# Reshaping a minibinder against an Hsp90 activator family protein

The starting design is a 76-residue helical minibinder, modelled against the strands and nearby loops of an Activator of Hsp90 ATPase 1 family protein from Hirschia.

Target: MSTNEFNYTIYIDAPPQKVWDTITEHEGPRDWWSDTHMLSTFKSGSTIVFRRGENDDVQGEVLESEAPHKLIHTFRVGGFGPMYHEGVSLVTFQIETNGPSTMLTVKHQGFPDNSAVLKGVSKGWPAILSSMKSYIETGKALRYADWGDRIEQSKVQDDRPANKDNFQVI

Starting binder: SIFDAVLERAPDPDFLERLRRAIERARRMLREAGEDGDDDSDDRALLAILRVLRGYESGDPEAFRRALERAERALR

In silico complex, binder last:
Amino acid sequence: MSTNEFNYTIYIDAPPQKVWDTITEHEGPRDWWSDTHMLSTFKSGSTIVFRRGENDDVQGEVLESEAPHKLIHTFRVGGFGPMYHEGVSLVTFQIETNGPSTMLTVKHQGFPDNSAVLKGVSKGWPAILSSMKSYIETGKALRYADWGDRIEQSKVQDDRPANKDNFQVI
Amino acid sequence: SIFDAVLERAPDPDFLERLRRAIERARRMLREAGEDGDDDSDDRALLAILRVLRGYESGDPEAFRRALERAERALR
């Protein structure tokens, strides 16, 4: 079976609606996602943008949105570099009850072989999801290195396929 | 809408009708999954959508035709 996708599940001690509201919130500070917001009306057919300050790191379109259980959107890295040229991938947020808690699954599919986007989101999604869980359950986001620090550290190391200027979210 | 753009790329009316039906069925399958989800149905619908998008993005009519055939099989 191919492993050319990202599939990650976490469990959150909160109702599904709270998880949905947190994912789709687009106002106020968003400490749990390194000042990145998913900007959308979250209606089928609407645009969606991952905006971090002045940067639109990712652009897409909402394909299905059924609050509080399912959000599906397309995903394309901004800029015109190699990650942009990988094309469009699909992201699914699935939110289900699991006894007294909520199970949140993120699937991210549609990557070519040796995808740089897949490698990037395989590190980004777990960090974001861990931080969001902490925020929902305790009111505090997890701390991790921001993109600026990671970019400077990357410049000291060997050139890697990881995003530099064109992919700085997730 | 990305699906409008995809439909505009159809090379002929028969292809367009098949493509429209495939997209509509895939989206219906995604909407009809319950809270527990029919993982097989969702997975097949997502696969079909991805195949259509990749065919569209290829710019190659033969690749697009093959992509639609594969999407239709996933939706059966």
């Amino acid at each position: 079976m191919s492993t050319n996708e990202f599939n990650y599940t976490i469990y959150i001690d909160a109702p599904p609606q709270k998880v949905w509201d947190t994912i789709t919130e687009h106002e106020g500070p968003r400490d749990w996602w390194s000042d990145t917001h998913m900007l959308s009306t979250f209606k089928s057919g609407s645009t969606i943008v991952f905006r971090r300050g002045e940067n639109d790191d990712v652009q897409g379109e909402v394909l299905e949105s059924e609050a509080p259980h399912k959000l599906i959107h397309t995903f394309r890295v901004g800029g015109f570099g190699p990650m942009y040229h990988e094309g469009v991938s699909l992201v699914t947020f699935q939110i289900e009850t699991n006894g007294p808690s909520t199970m949140l699954t993120v699937k991210h599919q549609g990557f070519p072989d040796n995808s740089a986007v897949l490698k990037g989101v395989s590190k980004g999604w777990p960090a974001i999801l861990s931080s969001m869980k902490s925020y929902i359950e305790t009111g505090k986001a997890l701390r991790y290195a921001d993109w600026g620090d990671r970019i400077e550290q990357s410049k000291v190391q060997d050139d890697r396929p990881a995003n530099k200027d064109n992919f700085q979210v997730i | 809408s990305i699906f409008d753009a995809v439909l505009e790329r159809a090379p002929d009316p028969d292809f367009l009708e098949r493509l429209r039906r495939a997209i509509e069925r895939a989206r219906r399958m995604l909407r009809e999954a319950g809270e527990d989800g029919d993982d097989d149905s969702d997975d097949r619908a997502l696969l079909a959508i991805l195949r259509v998008l990749r065919g569209y993005e290829s710019g190659d009519p033969e690749a697009f035709r093959r992509a639609l055939e594969r999407a239709e099989r996933a939706l059966r």

The binder's first helix meets target E61 and L63, its second lies by target E64 and I72, and its third runs from target K70 and K107 across L90 to the loops carrying V88 and G110. All structures and binding effects here are model predictions, so experiments might tell a different story.

Each round alters the running best, initially the starting design, and is compared with it.

## Round 1: L30→Y and R31→F

Problem: What do L30→Y and R31→F do in helix 2?

Solution: They bring a large predicted loss. L30 originally packs against target E64 and I72, and R31 against E64. The variant cannot be placed reliably, perhaps because the rigid rings crowd this patch.

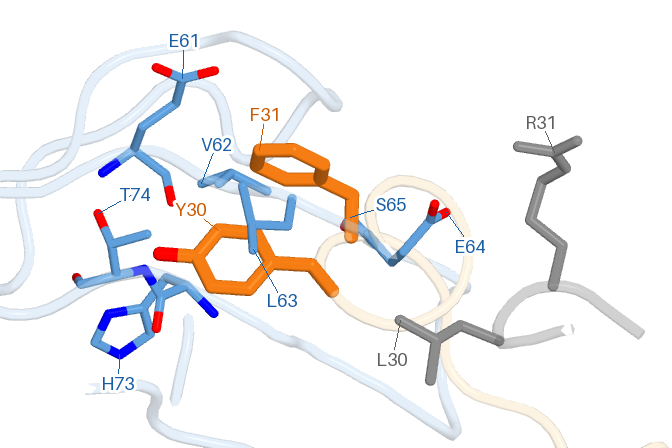
L30→Y and R31→F overlaid on the earlier pose near target L63 and E64, with old side chains gray, new ones orange and target residues blue. Throughout, dashed lines are the polar contacts of just the one model drawn; only those that persist from model to model count as bonds in the text.

## Round 2: R27→Q and L46→A

Problem: How do R27→Q and L46→A fare in helices 2 and 3?

Solution: The pair is predicted to be very harmful. Q27 loses arginine's hydrogen bond to the target L63 backbone. Where L46 rests on target I72, the small alanine only grazes L90 and Q109, and the binder shifts.

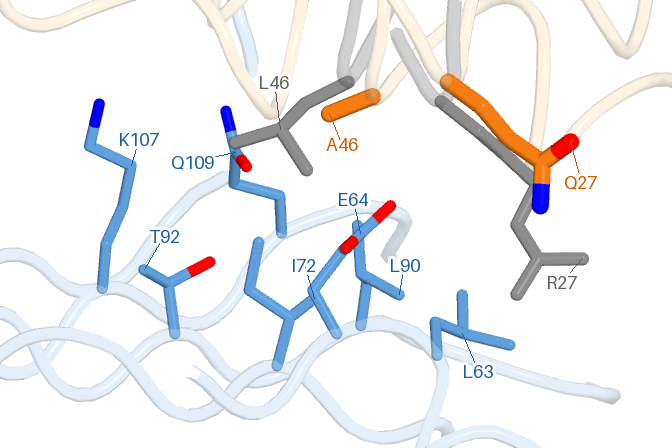
L46→A and R27→Q near target L63, I72 and L90.

## Round 3: D43→E and L53→A

Problem: What follows from D43→E and L53→A in helix 3?

Solution: The predicted effect is strongly deleterious. Beforehand, D43 forms a salt bridge with target K107, and L53 brushes target V88 and L90. No dependable pose emerges, so either the longer acid or the lost hydrophobic bulk could be responsible.

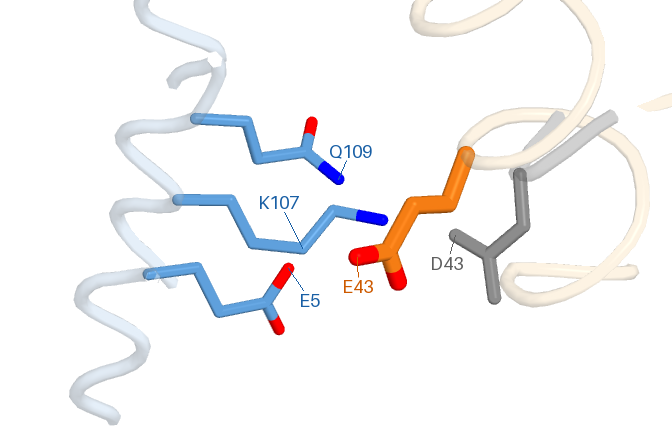
D43→E overlaid on the earlier pose near target K107 and Q109.

## Round 4: L30→R and E35→K

Problem: How does helix 2 take L30→R and E35→K?

Solution: This is a predicted loss. R30 forms a salt bridge with target E64, but gives up leucine's packing on I72 and brings positive charge near K70, which may offset the bridge. The binder shifts, and position 35 makes no lasting contact either way.

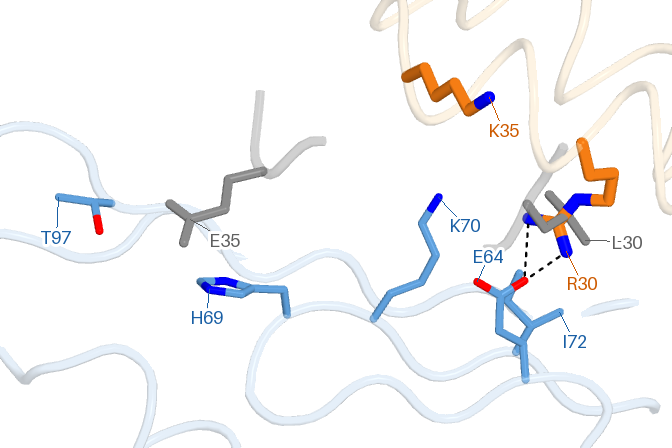
L30→R and E35→K with target E64, K70 and I72.

## Round 5: R27→Q

Problem: What does R27→Q do alone?

Solution: It is predicted to be neutral, and the starting design remains the running best. The hydrogen bond to the target L63 backbone disappears and seems dispensable. That points to L46→A, alone or in combination, as the trouble in round 2.

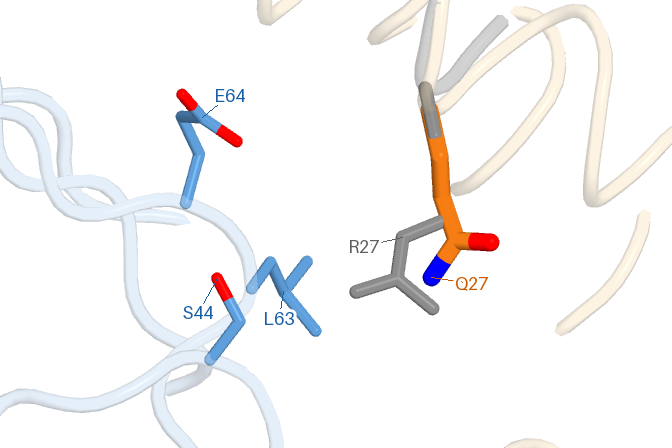
R27→Q near target S44, L63 and E64.

## Round 6: R54→I and E57→Y

Problem: What happens with R54→I and E57→Y in helix 3?

Solution: A large loss is predicted. R54 and E57 hydrogen-bond to the backbone of target G110 and V88, respectively. The variant has no trustworthy pose, which suggests these loops suit flexible polar side chains.

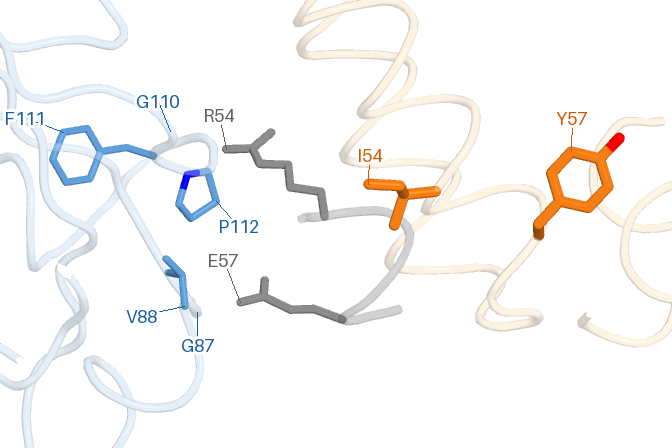
R54→I and E57→Y overlaid on the earlier pose near target G87, V88 and G110.

## Round 7: I2→Y

Problem: How does I2→Y affect helix 1?

Solution: It is predicted to be highly harmful. I2 packs against target E61 and hydrogen-bonds to it through the backbone. With tyrosine the binder's placement becomes uncertain; the ring may not fit that arrangement.

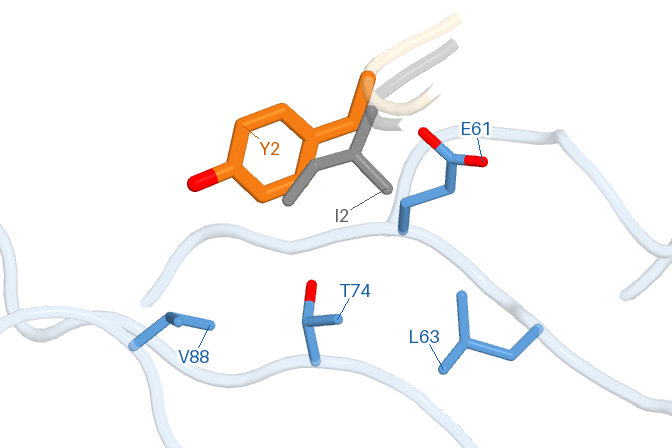
I2→Y near target E61, L63 and T74.

## Round 8: F3→N and L46→F

Problem: What comes of F3→N in helix 1 with L46→F in helix 3?

Solution: Together they give a steep predicted loss. F3 and L46 make hydrophobic contacts with target L63 and I72, respectively. Asparagine may strip one patch while phenylalanine overfills the other, but no reliable pose is available to check.

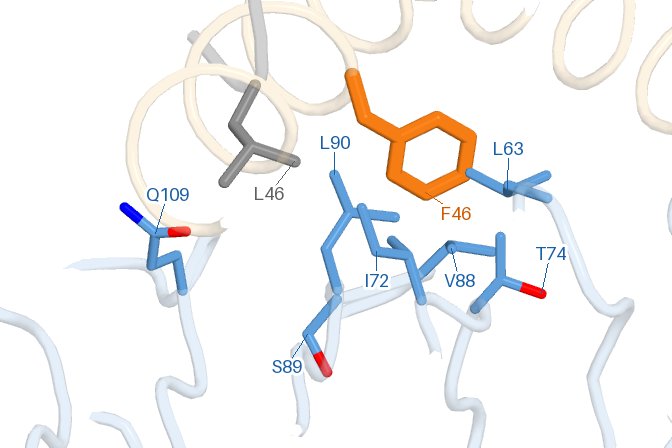
L46→F overlaid on the earlier pose near target I72 and L90.

## Round 9: G34→V

Problem: What does G34→V do in helix 2?

Solution: It is predicted to be beneficial and becomes the running best. Glycine makes no stable contact, whereas valine packs against target E64, E66 and K70, probably using the nonpolar stems of those charged side chains. Binder D39 also gains a salt bridge with K70, although binder I49 loses its packing on target L90.

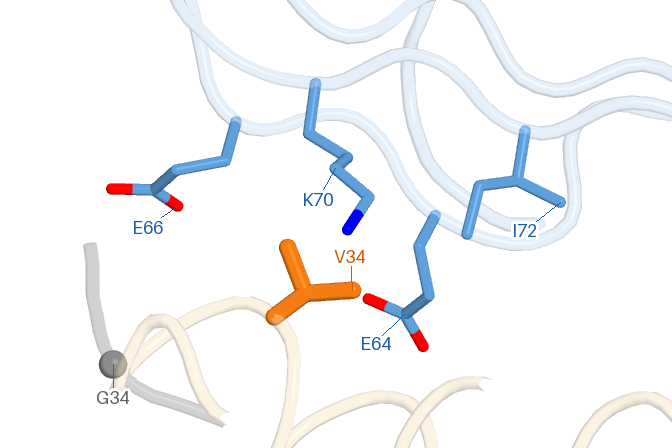
G34→V near target E64, E66 and K70, with the old binder laid onto the new pose.

## Round 10: A67→Q and R73→E

Problem: How do A67→Q and R73→E fare in helix 4?

Solution: The pair is a predicted gain, and both substitutions join the running best. Neither position touches the target consistently before or after, so contacts do not explain the result.

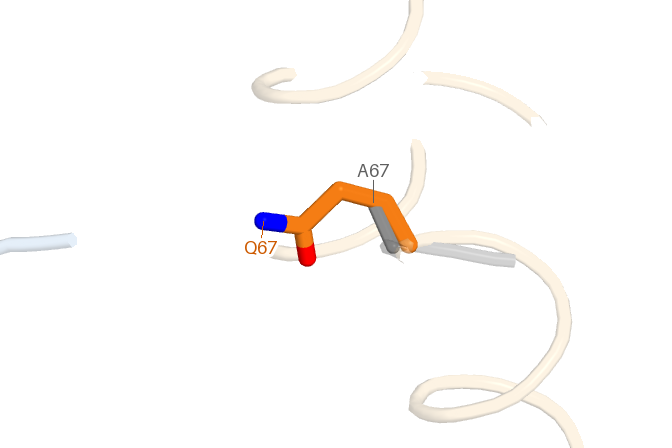
A67→Q, with no target residue close enough to be drawn.

## Round 11: R27→K and E57→R

Problem: What is the effect of R27→K with E57→R?

Solution: They are predicted to be harmful. Position 27 only skims the target with either residue. R57 hydrogen-bonds to the target G110 backbone, abandoning glutamate's contacts with G87 and V88. Binder F3 also loses its packing on target L63, and binder L53 on V88, so the new bond may be a poor trade.

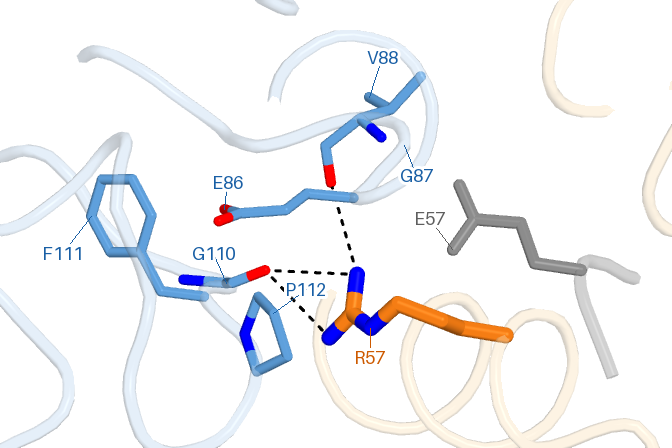
E57→R near target G87, V88 and G110.

## Round 12: I2→M and F3→Y

Problem: How does helix 1 respond to I2→M and F3→Y?

Solution: The predicted loss is large. The original residues meet target E61 and L63, while the variant has no convincing pose. Losing isoleucine's branching or adding a hydroxyl near L63 could be the cause.

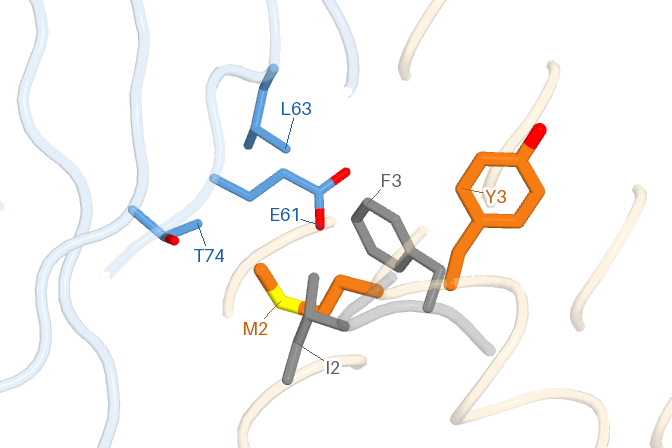
I2→M and F3→Y near target E61 and L63.

## Round 13: R27→Q and V34→T

Problem: What do R27→Q and V34→T do in helix 2?

Solution: They are predicted to be strongly deleterious. T34 keeps packing on target E66 and K70 and hydrogen-bonds to K70, but binder positions 30, 31 and 34 all stop packing on target E64. Q27 loses only glancing contacts and was neutral in an earlier background, making the polar threonine the likelier cause.

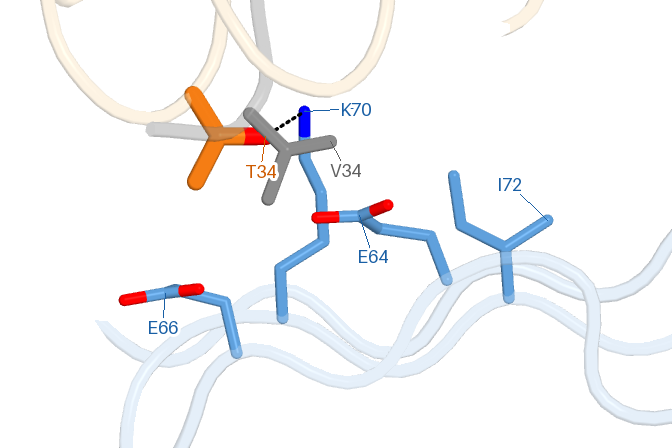
V34→T with target E64, E66 and K70.

## Round 14: L53→F and E57→P

Problem: What results from L53→F and E57→P in helix 3?

Solution: A major loss is predicted. L53 packs against target V88, and E57 hydrogen-bonds to its backbone. The variant cannot be positioned with confidence; proline may distort the helix, and phenylalanine may be too bulky.

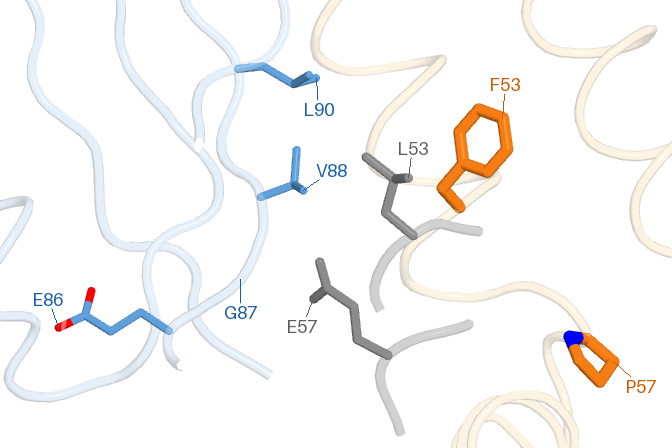
L53→F and E57→P overlaid on the earlier pose near target G87, V88 and L90.

## Round 15: E35→R and D42→E

Problem: How do E35→R in helix 2 and D42→E in helix 3 fare?

Solution: They are predicted to be helpful, and both enter the running best. E42 keeps the salt bridge with target K70 and, being longer, also packs against it. R35 just reaches target E66, where a positive charge plausibly suits better than an acid. Either substitution could account for the gain.

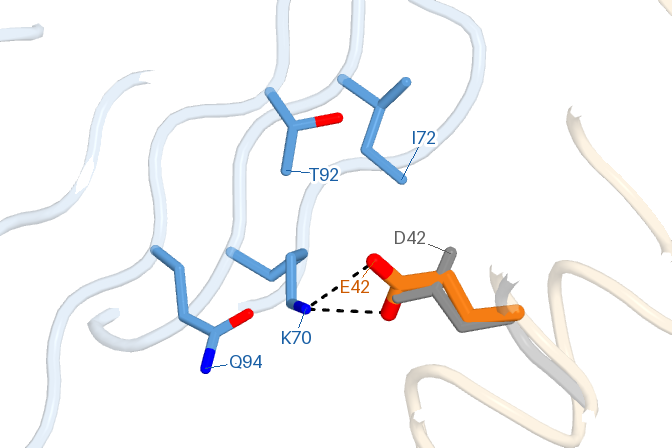
D42→E near target K70, I72 and Q94.

## Round 16: R31→H and D39→E

Problem: What changes with R31→H in helix 2 and D39→E in helix 3?

Solution: The predicted effect is neutral, so neither is kept. H31 retains packing on target E64 and adds a hydrogen bond. E39 turns a faint contact with target Q94 into a hydrogen bond but approaches the like-charged E96, which may cancel any benefit.

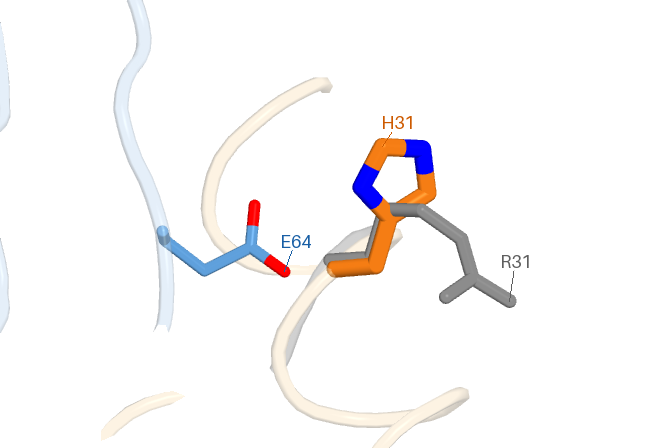
R31→H beside target E64.

## The resulting design

The overall best is the round 15 design, carrying G34→V, E35→R, D42→E, A67→Q and R73→E. It has a confidently modelled interface and is a large predicted gain over the start.

Final binder: SIFDAVLERAPDPDFLERLRRAIERARRMLREAVRDGDDDSEDRALLAILRVLRGYESGDPEAFRRQLERAEEALR

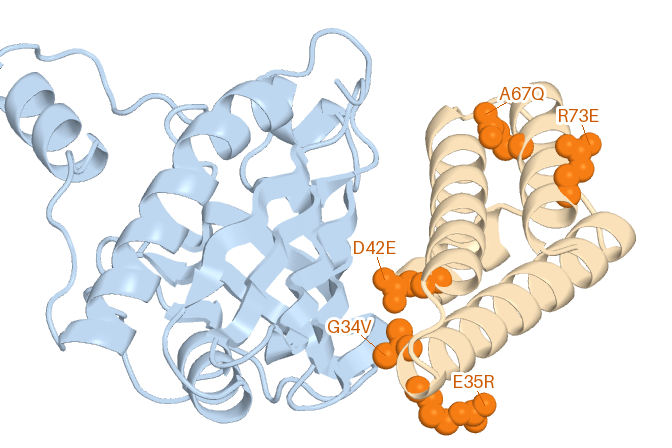
The final complex, with the target pale blue, the binder pale orange and side chains that differ from the start as orange spheres.

## What this target wants

The predictions favor hydrophobic packing bordered by polar anchors. Binder I2 and F3 meet target E61 and L63. Binder L30 and R31 rest on target E64, while a small nonpolar valine at 34 fits against E64, E66 and K70. Leucines at binder 46, 50 and 53 cover target L90 and V88.

Around these, the predictions favor acids at binder 42 and 43, facing target K70 and K107, and long polar side chains, R54 and E57, bonding to the backbone at target V88 and G110. Binder position 27 appears more forgiving.

They disfavor new aromatic rings at positions 2, 30, 46, 53 and 57, shrinking the leucines, and trading packing for an extra polar bond. Most of those warnings come from paired substitutions, so they are less certain for any single position.